# Nanobody variants against a Chitinophaga acyl-CoA thioester hydrolase

The most distinctive residue at this site on the Chitinophaga acyl-CoA thioester hydrolase is a helical phenylalanine, which several side chains of the starting nanobody surrounded. All structures here were modelled and all binding effects predicted from them, with nothing measured.

Target sequence: MIIKEPEALYTVRFSDCDPFGHLNNASYINYFMNAREDHLAATYNMHLKDYAVKGVGWVVAQHQISYLKPALVAEKVHIFSRVLEFSNNHILVEMWMTDEAKKKVKAFLWSKFVHIDLKTGKKAEHDEALLNLLGSIRVEHNGIDTFDQRVGAVLQSF

Starting nanobody: EVQLVESGGGLVQPGGSLTLSCAASGFTFSRNIMAWYRQAPGKKRELVAGILTDGDIDYADSVKGRFTISRDNAKNSVYLQMNSLRAEDTAVYYCAAFETETEEDRATIYWGQGTLVTVSS

Structure prediction before any mutation:
């Protein structure tokens, strides 16, 4: 059975926090991006460097983020990710951060990734193996389609 | 009552060394995140070094390799060893403690009164 919602645990680093002991808002994006890369490697054996050797990669076209509860200095947080949508040239990834006990959602993120040819900077198409993987891990969202609706749906499961 | 008392500041020449100490009381020392901050005249207060509850250490890029933070739980003290000091290290150095309450989503910060370090020839 393939895992559709990989997760990992992270410690909120002191240097990533504001002077009030909260993870600063810009650092959330870095935590999420690092976590997605870790999830790809650990769960799907997908290493971004292997695609770079082939001359392709992904760039972020857009983030949407909600800050729901503060992540505190030295706190351990879980980060989850899943594929909501994809096409020949883009992937929409949904991610959220929880406390260690998985009882509170701290932040929620959509990231839109665009596949690119690294030499030209132009859009590239996902190859057949990648499209098959994306199709196997994509989750249904049953008509809950806007960012705010998805935040609400995830909060209700807590 | 939480109290943080810094000591060890003074005048030192470029390339010299100082050790700052911070004696802490009024909280459970081993559960608190301890840090050193500094503020130069006309500048914002900035992180120098922090030591997390799990023992991990963070340094600001500007001091990495020159400064070392450590703690002694038996003495409820945190230290900052400062080596290879430069004029830009001149500042008031503040000890800080973070008390986190994850159930309430709250962090509280306590500050010492500061100790002046002057690096000048």
């Amino acid at each position: 059975m393939i895992i559709k919602e990989p997760e990992a645990l992270y410690t909120v680093r002191f240097s990533d926090c504001d002077p009030f002991g909260h993870l600063n808002n810009a650092s959330y994006i870095n935590y999420f991006m690092n976590a997605r890369e870790d999830h790809l490697a650990a769960t799907y054996n997908m290493h971004l460097k292997d695609y770079a050797v082939k001359g392709v990669g992904w760039v972020v076209a857009q983030h949407q983020i909600s800050y729901l509860k503060p992540a505190l200095v030295a706190e351990k947080v879980h980060i989850f990710s899943r594929v909501l949508e994809f096409s020949n040239n883009h992937i929409l990834v949904e991610m959220w951060m929880t406390d260690e006990a998985k009882k509170k959602v701290k932040a929620f993120l959509w990231s839109k990734f665009v596949h690119i040819d690294l030499k030209t900077g132009k859009k590239a198409e996902h190859d057949e193996a990648l499209l098959n993987l994306l199709g196997s891990i994509r989750v249904e969202h049953n008509g809950i389609d806007t960012f705010d609706q998805r935040v609400g749906a995830v909060l209700q499961s807590f | 009552e939480v109290q943080l008392v810094e000591s060890g500041g003074g005048l030192v020449q470029p390339g010299g060394s100082l050790t700052l100490s911070c004696a802490a009381s009024g909280f459970t020392f081993s559960r608190n995140i301890m840090a050193w901050y500094r503020q130069a005249p006309g500048k914002k207060r900035e992180l120098v070094a922090g030591i997390l509850t799990d023992g991990d250490i963070d340094y600001a890029d500007s001091v990495k390799g020159r400064f070392t933070i450590s703690r002694d739980n038996a003495k409820n003290s945190v230290y900052l060893q400062m080596n290879s000091l430069r004029a830009e290290d001149t500042a008031v150095y503040y000890c800080a403690a973070f008390e986190t309450e994850t159930e309430e989503d709250r962090a509280t910060i306590y500050w010492g009164q500061g100790t002046l370090v002057t690096v000048s020839s």

Numbering is sequential along each chain and follows no antibody scheme. Target Phe14 initially met binder Ile33, Ala35, Tyr37, Leu47, Leu52, Asp58 and Phe98, while CDR3 also reached target Leu72, Lys104 and Lys106. Each variant was compared with the best design so far, called the reference.

## 1. L52T and D58E

With L52T and D58E in CDR2, the binder was expected to bind more tightly, and this variant became the reference. The smaller Thr52 still touched target Phe14 and added Ala74. Glu58, like the aspartate, formed a salt bridge to target Arg13 and hydrogen bonds to Ser15 and the Phe14 backbone. Some contacts disappeared, including binder Asp56's salt bridge to target Arg13, and neither mutation can be credited alone.

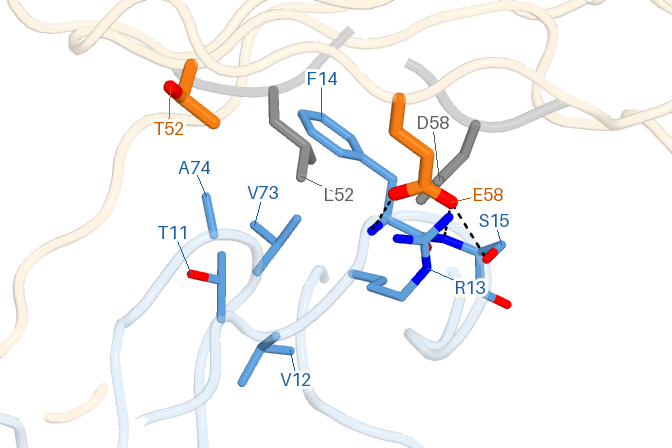
L52T and D58E, with old side chains gray and new ones orange, near target Arg13, Phe14, Ser15 and Ala74 in blue. Each close-up shows one of several predicted models, with close polar atoms joined by dashes; a bond that most other predictions lack is treated as absent in the text.

## 2. T102W and D105V

For the T102W and D105V variant, predicted binding was weaker than the reference's. In CDR3, Trp102 lay against target Leu72 and Glu75 but lacked threonine's backbone hydrogen bond to Lys104. Val105 gave up aspartate's salt bridges to target Lys69 and Lys104. Extra nonpolar contact apparently could not repay these polar losses.

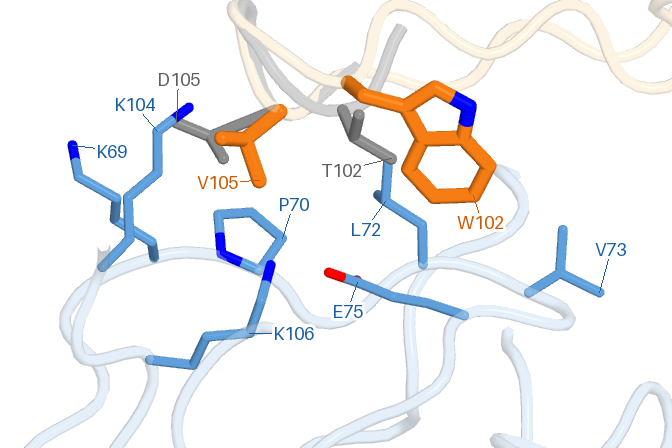
T102W and D105V near target Lys69, Leu72, Glu75 and Lys104.

## 3. N32T and E104L

The binder bearing N32T and E104L was predicted to perform like the reference, so neither was kept. CDR1 position 32 had no lasting target contact either way, and CDR3 position 104 lost only a marginal touch on target Lys104.

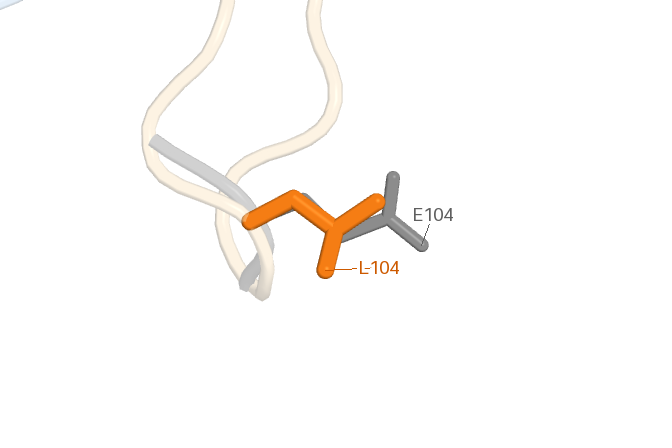
E104L, with no target residue close enough to draw.

## 4. T52Y and E104W

With T52Y and E104W, the binder was expected to bind far less tightly. Tyr52 kept threonine's partners and added target Arg13 and a hydrogen bond to the Phe14 backbone, while Trp104 found no stable partner. However, binder Ala35, Glu58 and Phe98 lost packing against target Phe14, Arg13 and Gly21, respectively. The bulky tyrosine may have displaced its neighbours, though it was not tested alone.

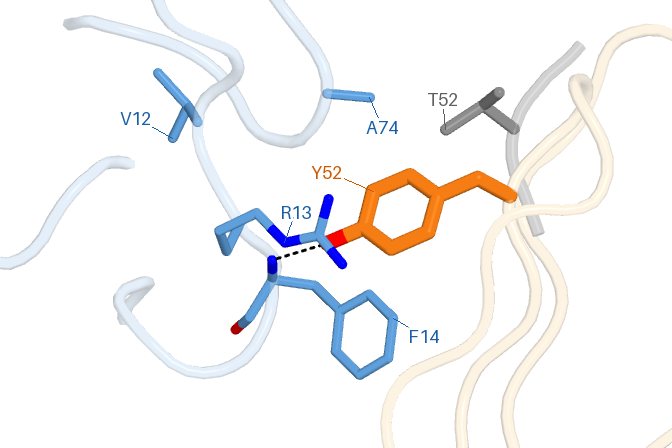
T52Y beside target Arg13, Phe14 and Ala74.

## 5. E101L and D105E

Computed binding for the E101L and D105E variant was weaker than the reference's. Position 101 still only grazed target Leu72, and Glu105 preserved the salt bridges to target Lys69 and Lys104, so these contacts explain little. The cost may have arisen elsewhere: binder Glu103 lost its backbone hydrogen bond to target Lys104, and binder Leu47 left target Ser15.

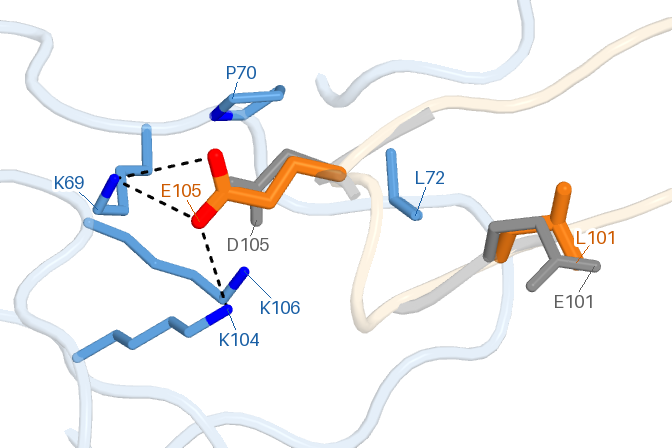
E101L and D105E near target Lys69, Pro70, Leu72 and Lys104.

## 6. I33W

The binder bearing I33W in CDR1 underperformed the reference in the predictions. Tryptophan retained isoleucine's contacts with target Phe14 and Ala74 and added Val73. That does not explain the decline, although such a large ring might fit awkwardly beside Phe14.

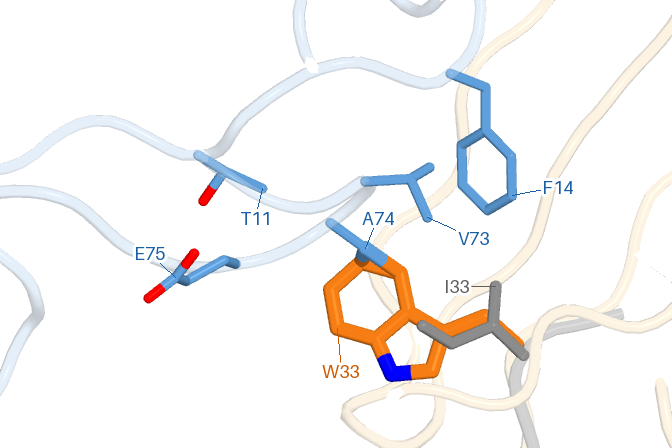
I33W beside target Phe14, Val73 and Ala74.

## 7. G50S and I109V

With G50S and I109V, weaker binding was expected. Ser50 in CDR2 rested against target Phe14, which glycine had hardly reached. In CDR3, however, Ile109 had contacted target Pro19 and Phe20, and the shorter valine only brushed Pro19. Losing hold of that loop may have outweighed the gains around Phe14, or serine may itself have crowded the ring.

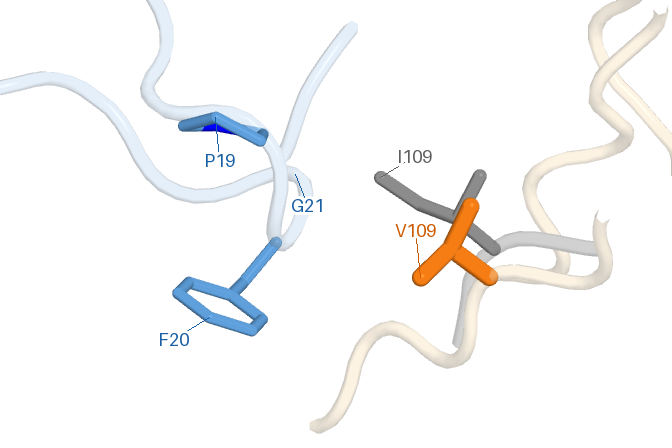
I109V near target Pro19, Phe20 and Gly21.

## 8. D56E

The D56E variant's predicted binding was on par with the reference's, and it was not carried forward. Asp56 in CDR2 had scarcely reached target Lys76, whereas the longer glutamate made a salt bridge to it and a hydrogen bond to target Thr11. The cost of desolvating and ordering a flexible side chain may have cancelled the benefit.

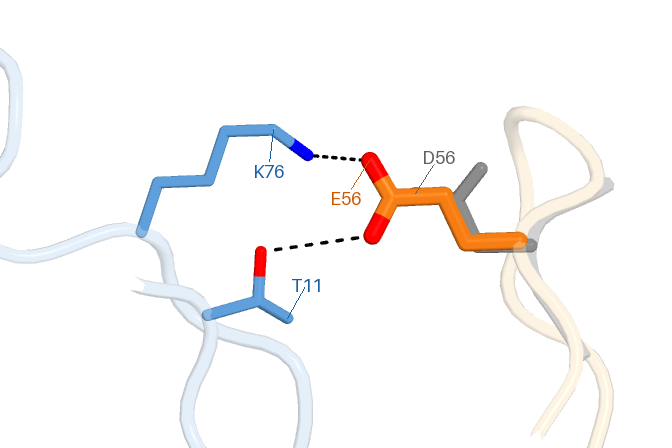
D56E with target Thr11 and Lys76.

## 9. G50K and E103Q

The binder bearing G50K and E103Q was predicted to fall far below the reference, and it docked differently. Lys50 bonded to target Asp145 and the Gly143 backbone, while Gln103 lost the backbone hydrogen bond to target Lys104. Plausibly, a long, charged side chain could not fit where glycine had sat beside target Phe14.

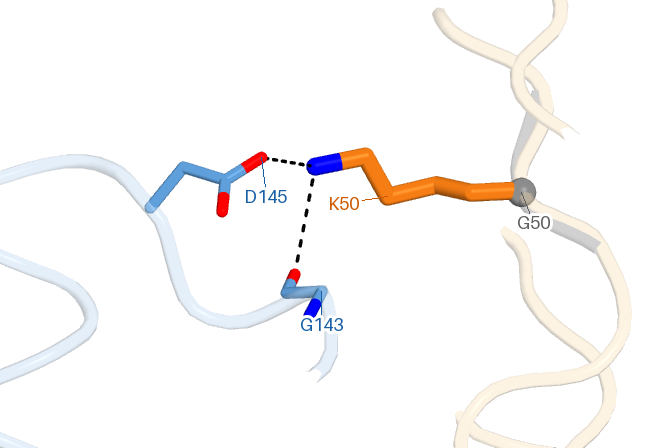
G50K near target Gly143 and Asp145, with the old binder laid onto the new pose.

## 10. I33P

With I33P, the binder was expected to bind more tightly, making this the new reference. Proline touched target Phe14 and Ala74 just as isoleucine had, and some CDR3 packing was lost, so the contacts do not account for the gain. Its compact ring may have fitted better or stiffened CDR1 in a useful shape.

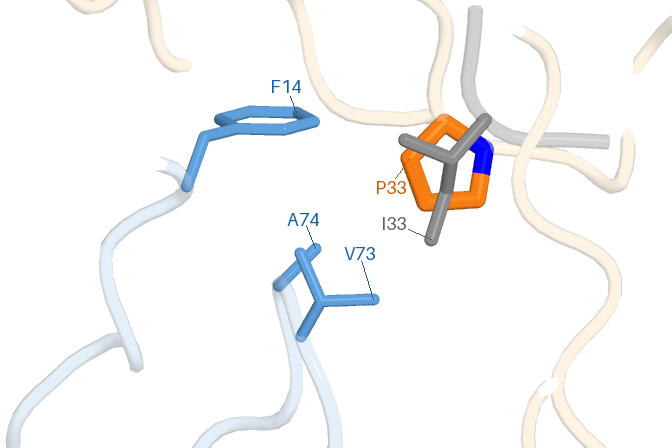
I33P beside target Phe14, Val73 and Ala74.

## 11. T100V and I109S

For the T100V and I109S variant, modelled binding was stronger than the reference's, and both mutations were kept. Val100 replaced a hydroxyl with a methyl, a reasonable match for its unchanged partner, target Leu72. Ile109 had by now only skimmed the target, whereas Ser109 hydrogen-bonded to the target's Pro19 backbone and contacted Phe20. Binder Phe98 also gained target Phe20 and Gly21. Either mutation, or both, could have been responsible.

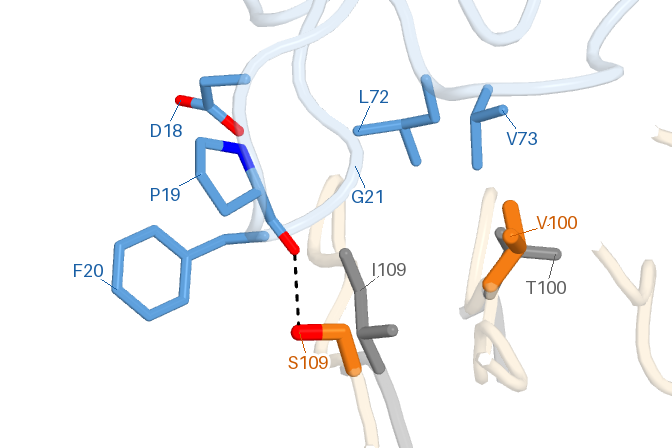
T100V and I109S near target Pro19, Phe20, Gly21 and Leu72.

## 12. T52M and F98L

The binder bearing T52M and F98L underperformed the reference by a large predicted margin. Met52 kept threonine's contacts with target Phe14 and Ala74. Leu98 in CDR3 held target Phe14 and Val73 but lost Phe20 and Gly21, suggesting that the aromatic ring was needed to span the patch. Binder Ser109's hydrogen bond and binder Asp54's salt bridge to target Lys76 also vanished, and methionine may share the blame.

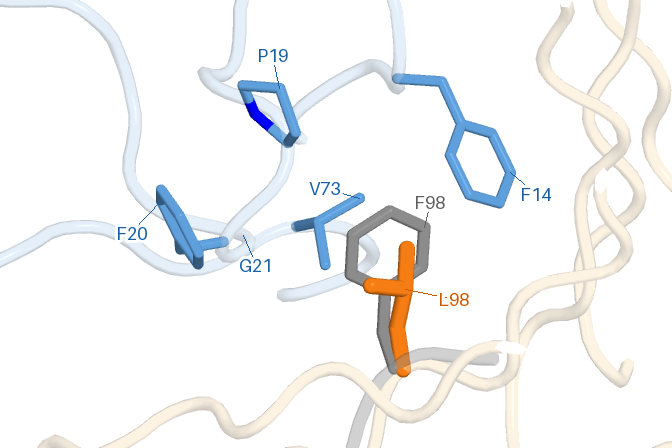
F98L among target Phe14, Phe20, Gly21 and Val73.

## 13. D105G and A107I

With D105G and A107I in CDR3, the binder was expected to bind less tightly. Ile107 extended alanine's contact with target Gly21 to His22 and Leu72, but Gly105 surrendered the salt bridges to target Lys69 and Lys104. Binder Ser109 lost its hydrogen bond too. As in variant 2, added packing seemed a poor substitute for charge pairing.

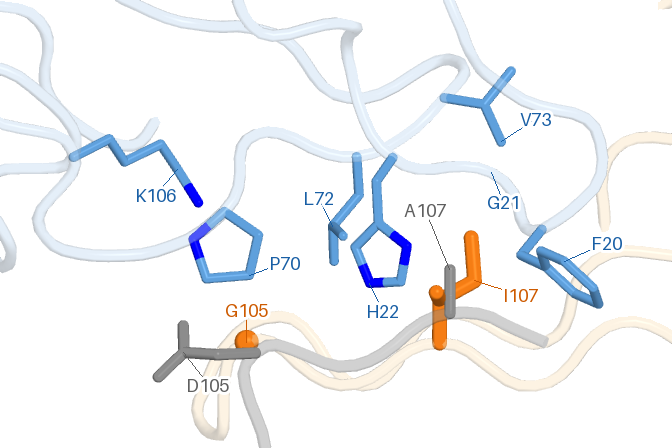
D105G and A107I near target Gly21, His22, Pro70 and Leu72.

## 14. E58D and V100T

The E58D and V100T variant, which restored starting residues, had weaker predicted binding than the reference. Asp58 kept the hydrogen bonds and made a salt bridge to target Arg13 that Glu58 by then lacked. Thr100 still met target Leu72, while binder Thr102 left target Glu75. The contacts give no clear explanation, though a hydroxyl may suit Leu72 less well than a methyl.

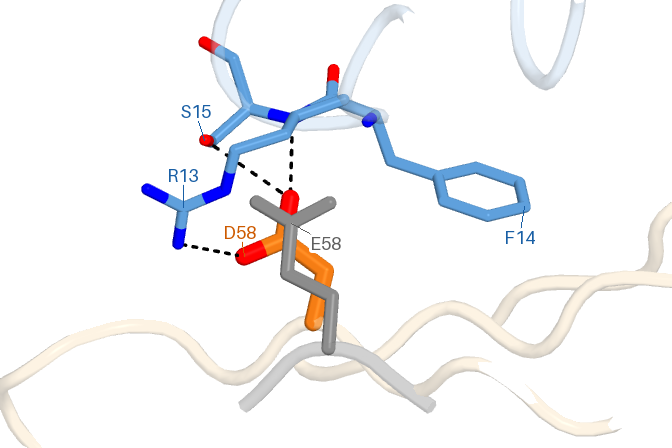
E58D beside target Arg13, Phe14 and Ser15.

## 15. P33I and E58D

The binder bearing P33I and E58D was computed to underperform the reference. Ile33 exchanged target Ala74 for Val73, and Asp58 gained the salt bridge to target Arg13 but lost its hydrogen bonds to Ser15. Binder Phe98 also came away from target Phe14. This agreed with the preference for proline in variant 10, without isolating position 58.

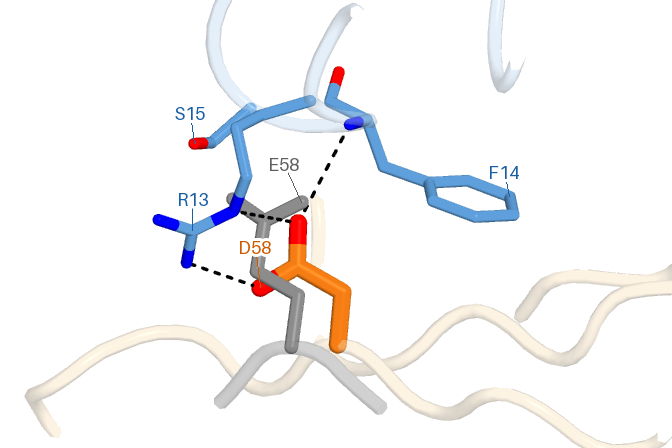
E58D with target Arg13, Phe14 and Ser15.

## 16. I51L

With I51L, the binder was expected to bind about as tightly, and the reference stayed. Both isomers only grazed target Phe14 from CDR2, so the interface had little to gain or lose.

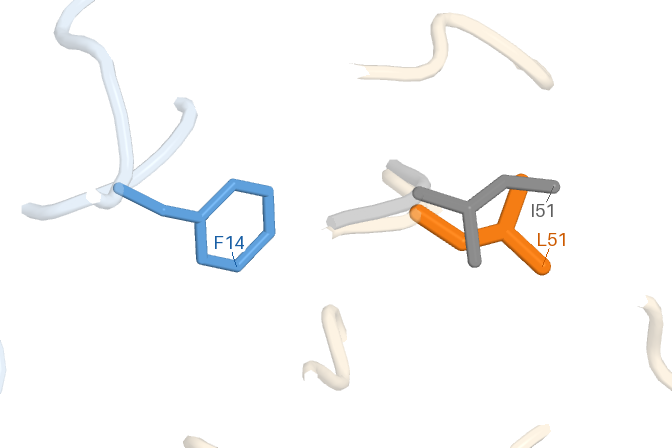
I51L near target Phe14.

## 17. I51Y and S109M

For the I51Y and S109M variant, predicted binding was weaker than the reference's. Tyr51 remained peripheral to target Phe14. Met109, lacking a hydroxyl, lost the hydrogen bond to target Pro19 and the contact with Phe20. Binder Phe98 and Trp111 also let go of that loop, which points to position 109 without proving it responsible.

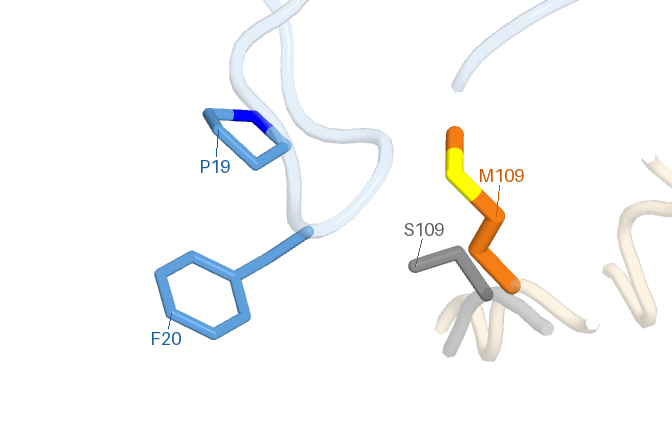
S109M near target Pro19 and Phe20.

## What this target wants from a binder

The best design was variant 11, carrying I33P, L52T, D58E, T100V and I109S. Its predicted binding was far better than the start's, and its interface was modelled with confidence.

Final sequence: EVQLVESGGGLVQPGGSLTLSCAASGFTFSRNPMAWYRQAPGKKRELVAGITTDGDIEYADSVKGRFTISRDNAKNSVYLQMNSLRAEDTAVYYCAAFEVETEEDRATSYWGQGTLVTVSS

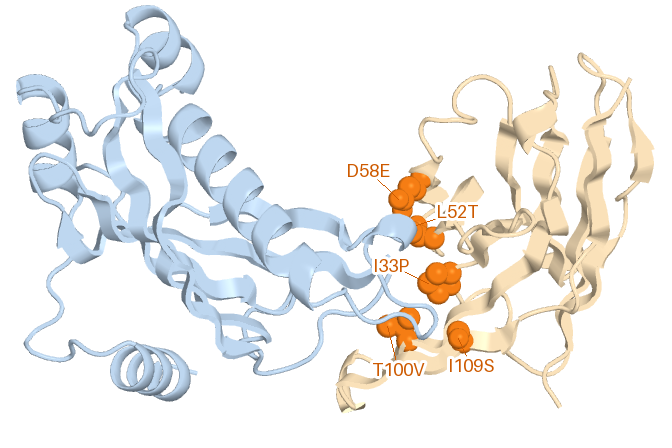
The final complex, with the target pale blue, the binder pale orange and side chains that differ from the start as orange spheres.

Around target Phe14, the predictions favor compact binder residues, Pro33 and Thr52, supported by Ala35 and Leu47, with glycine left at 50. They also favor binder Glu58 hydrogen-bonding to the target helix and an aromatic Phe98 reaching across to target Phe20 and Gly21. Further along CDR3, they favor nonpolar Val100 against target Leu72, acidic Asp105 between target Lys69 and Lys104, and a small hydrogen-bond donor, Ser109, at the target's Pro19 backbone. Of these preferences, only proline was isolated by a single mutation.

The predictions argue against bulk at binder positions 33, 50 and 52, and against trading CDR3's polar bonds for more hydrophobic contact. An added contact, even a salt bridge, did not reliably improve predicted binding.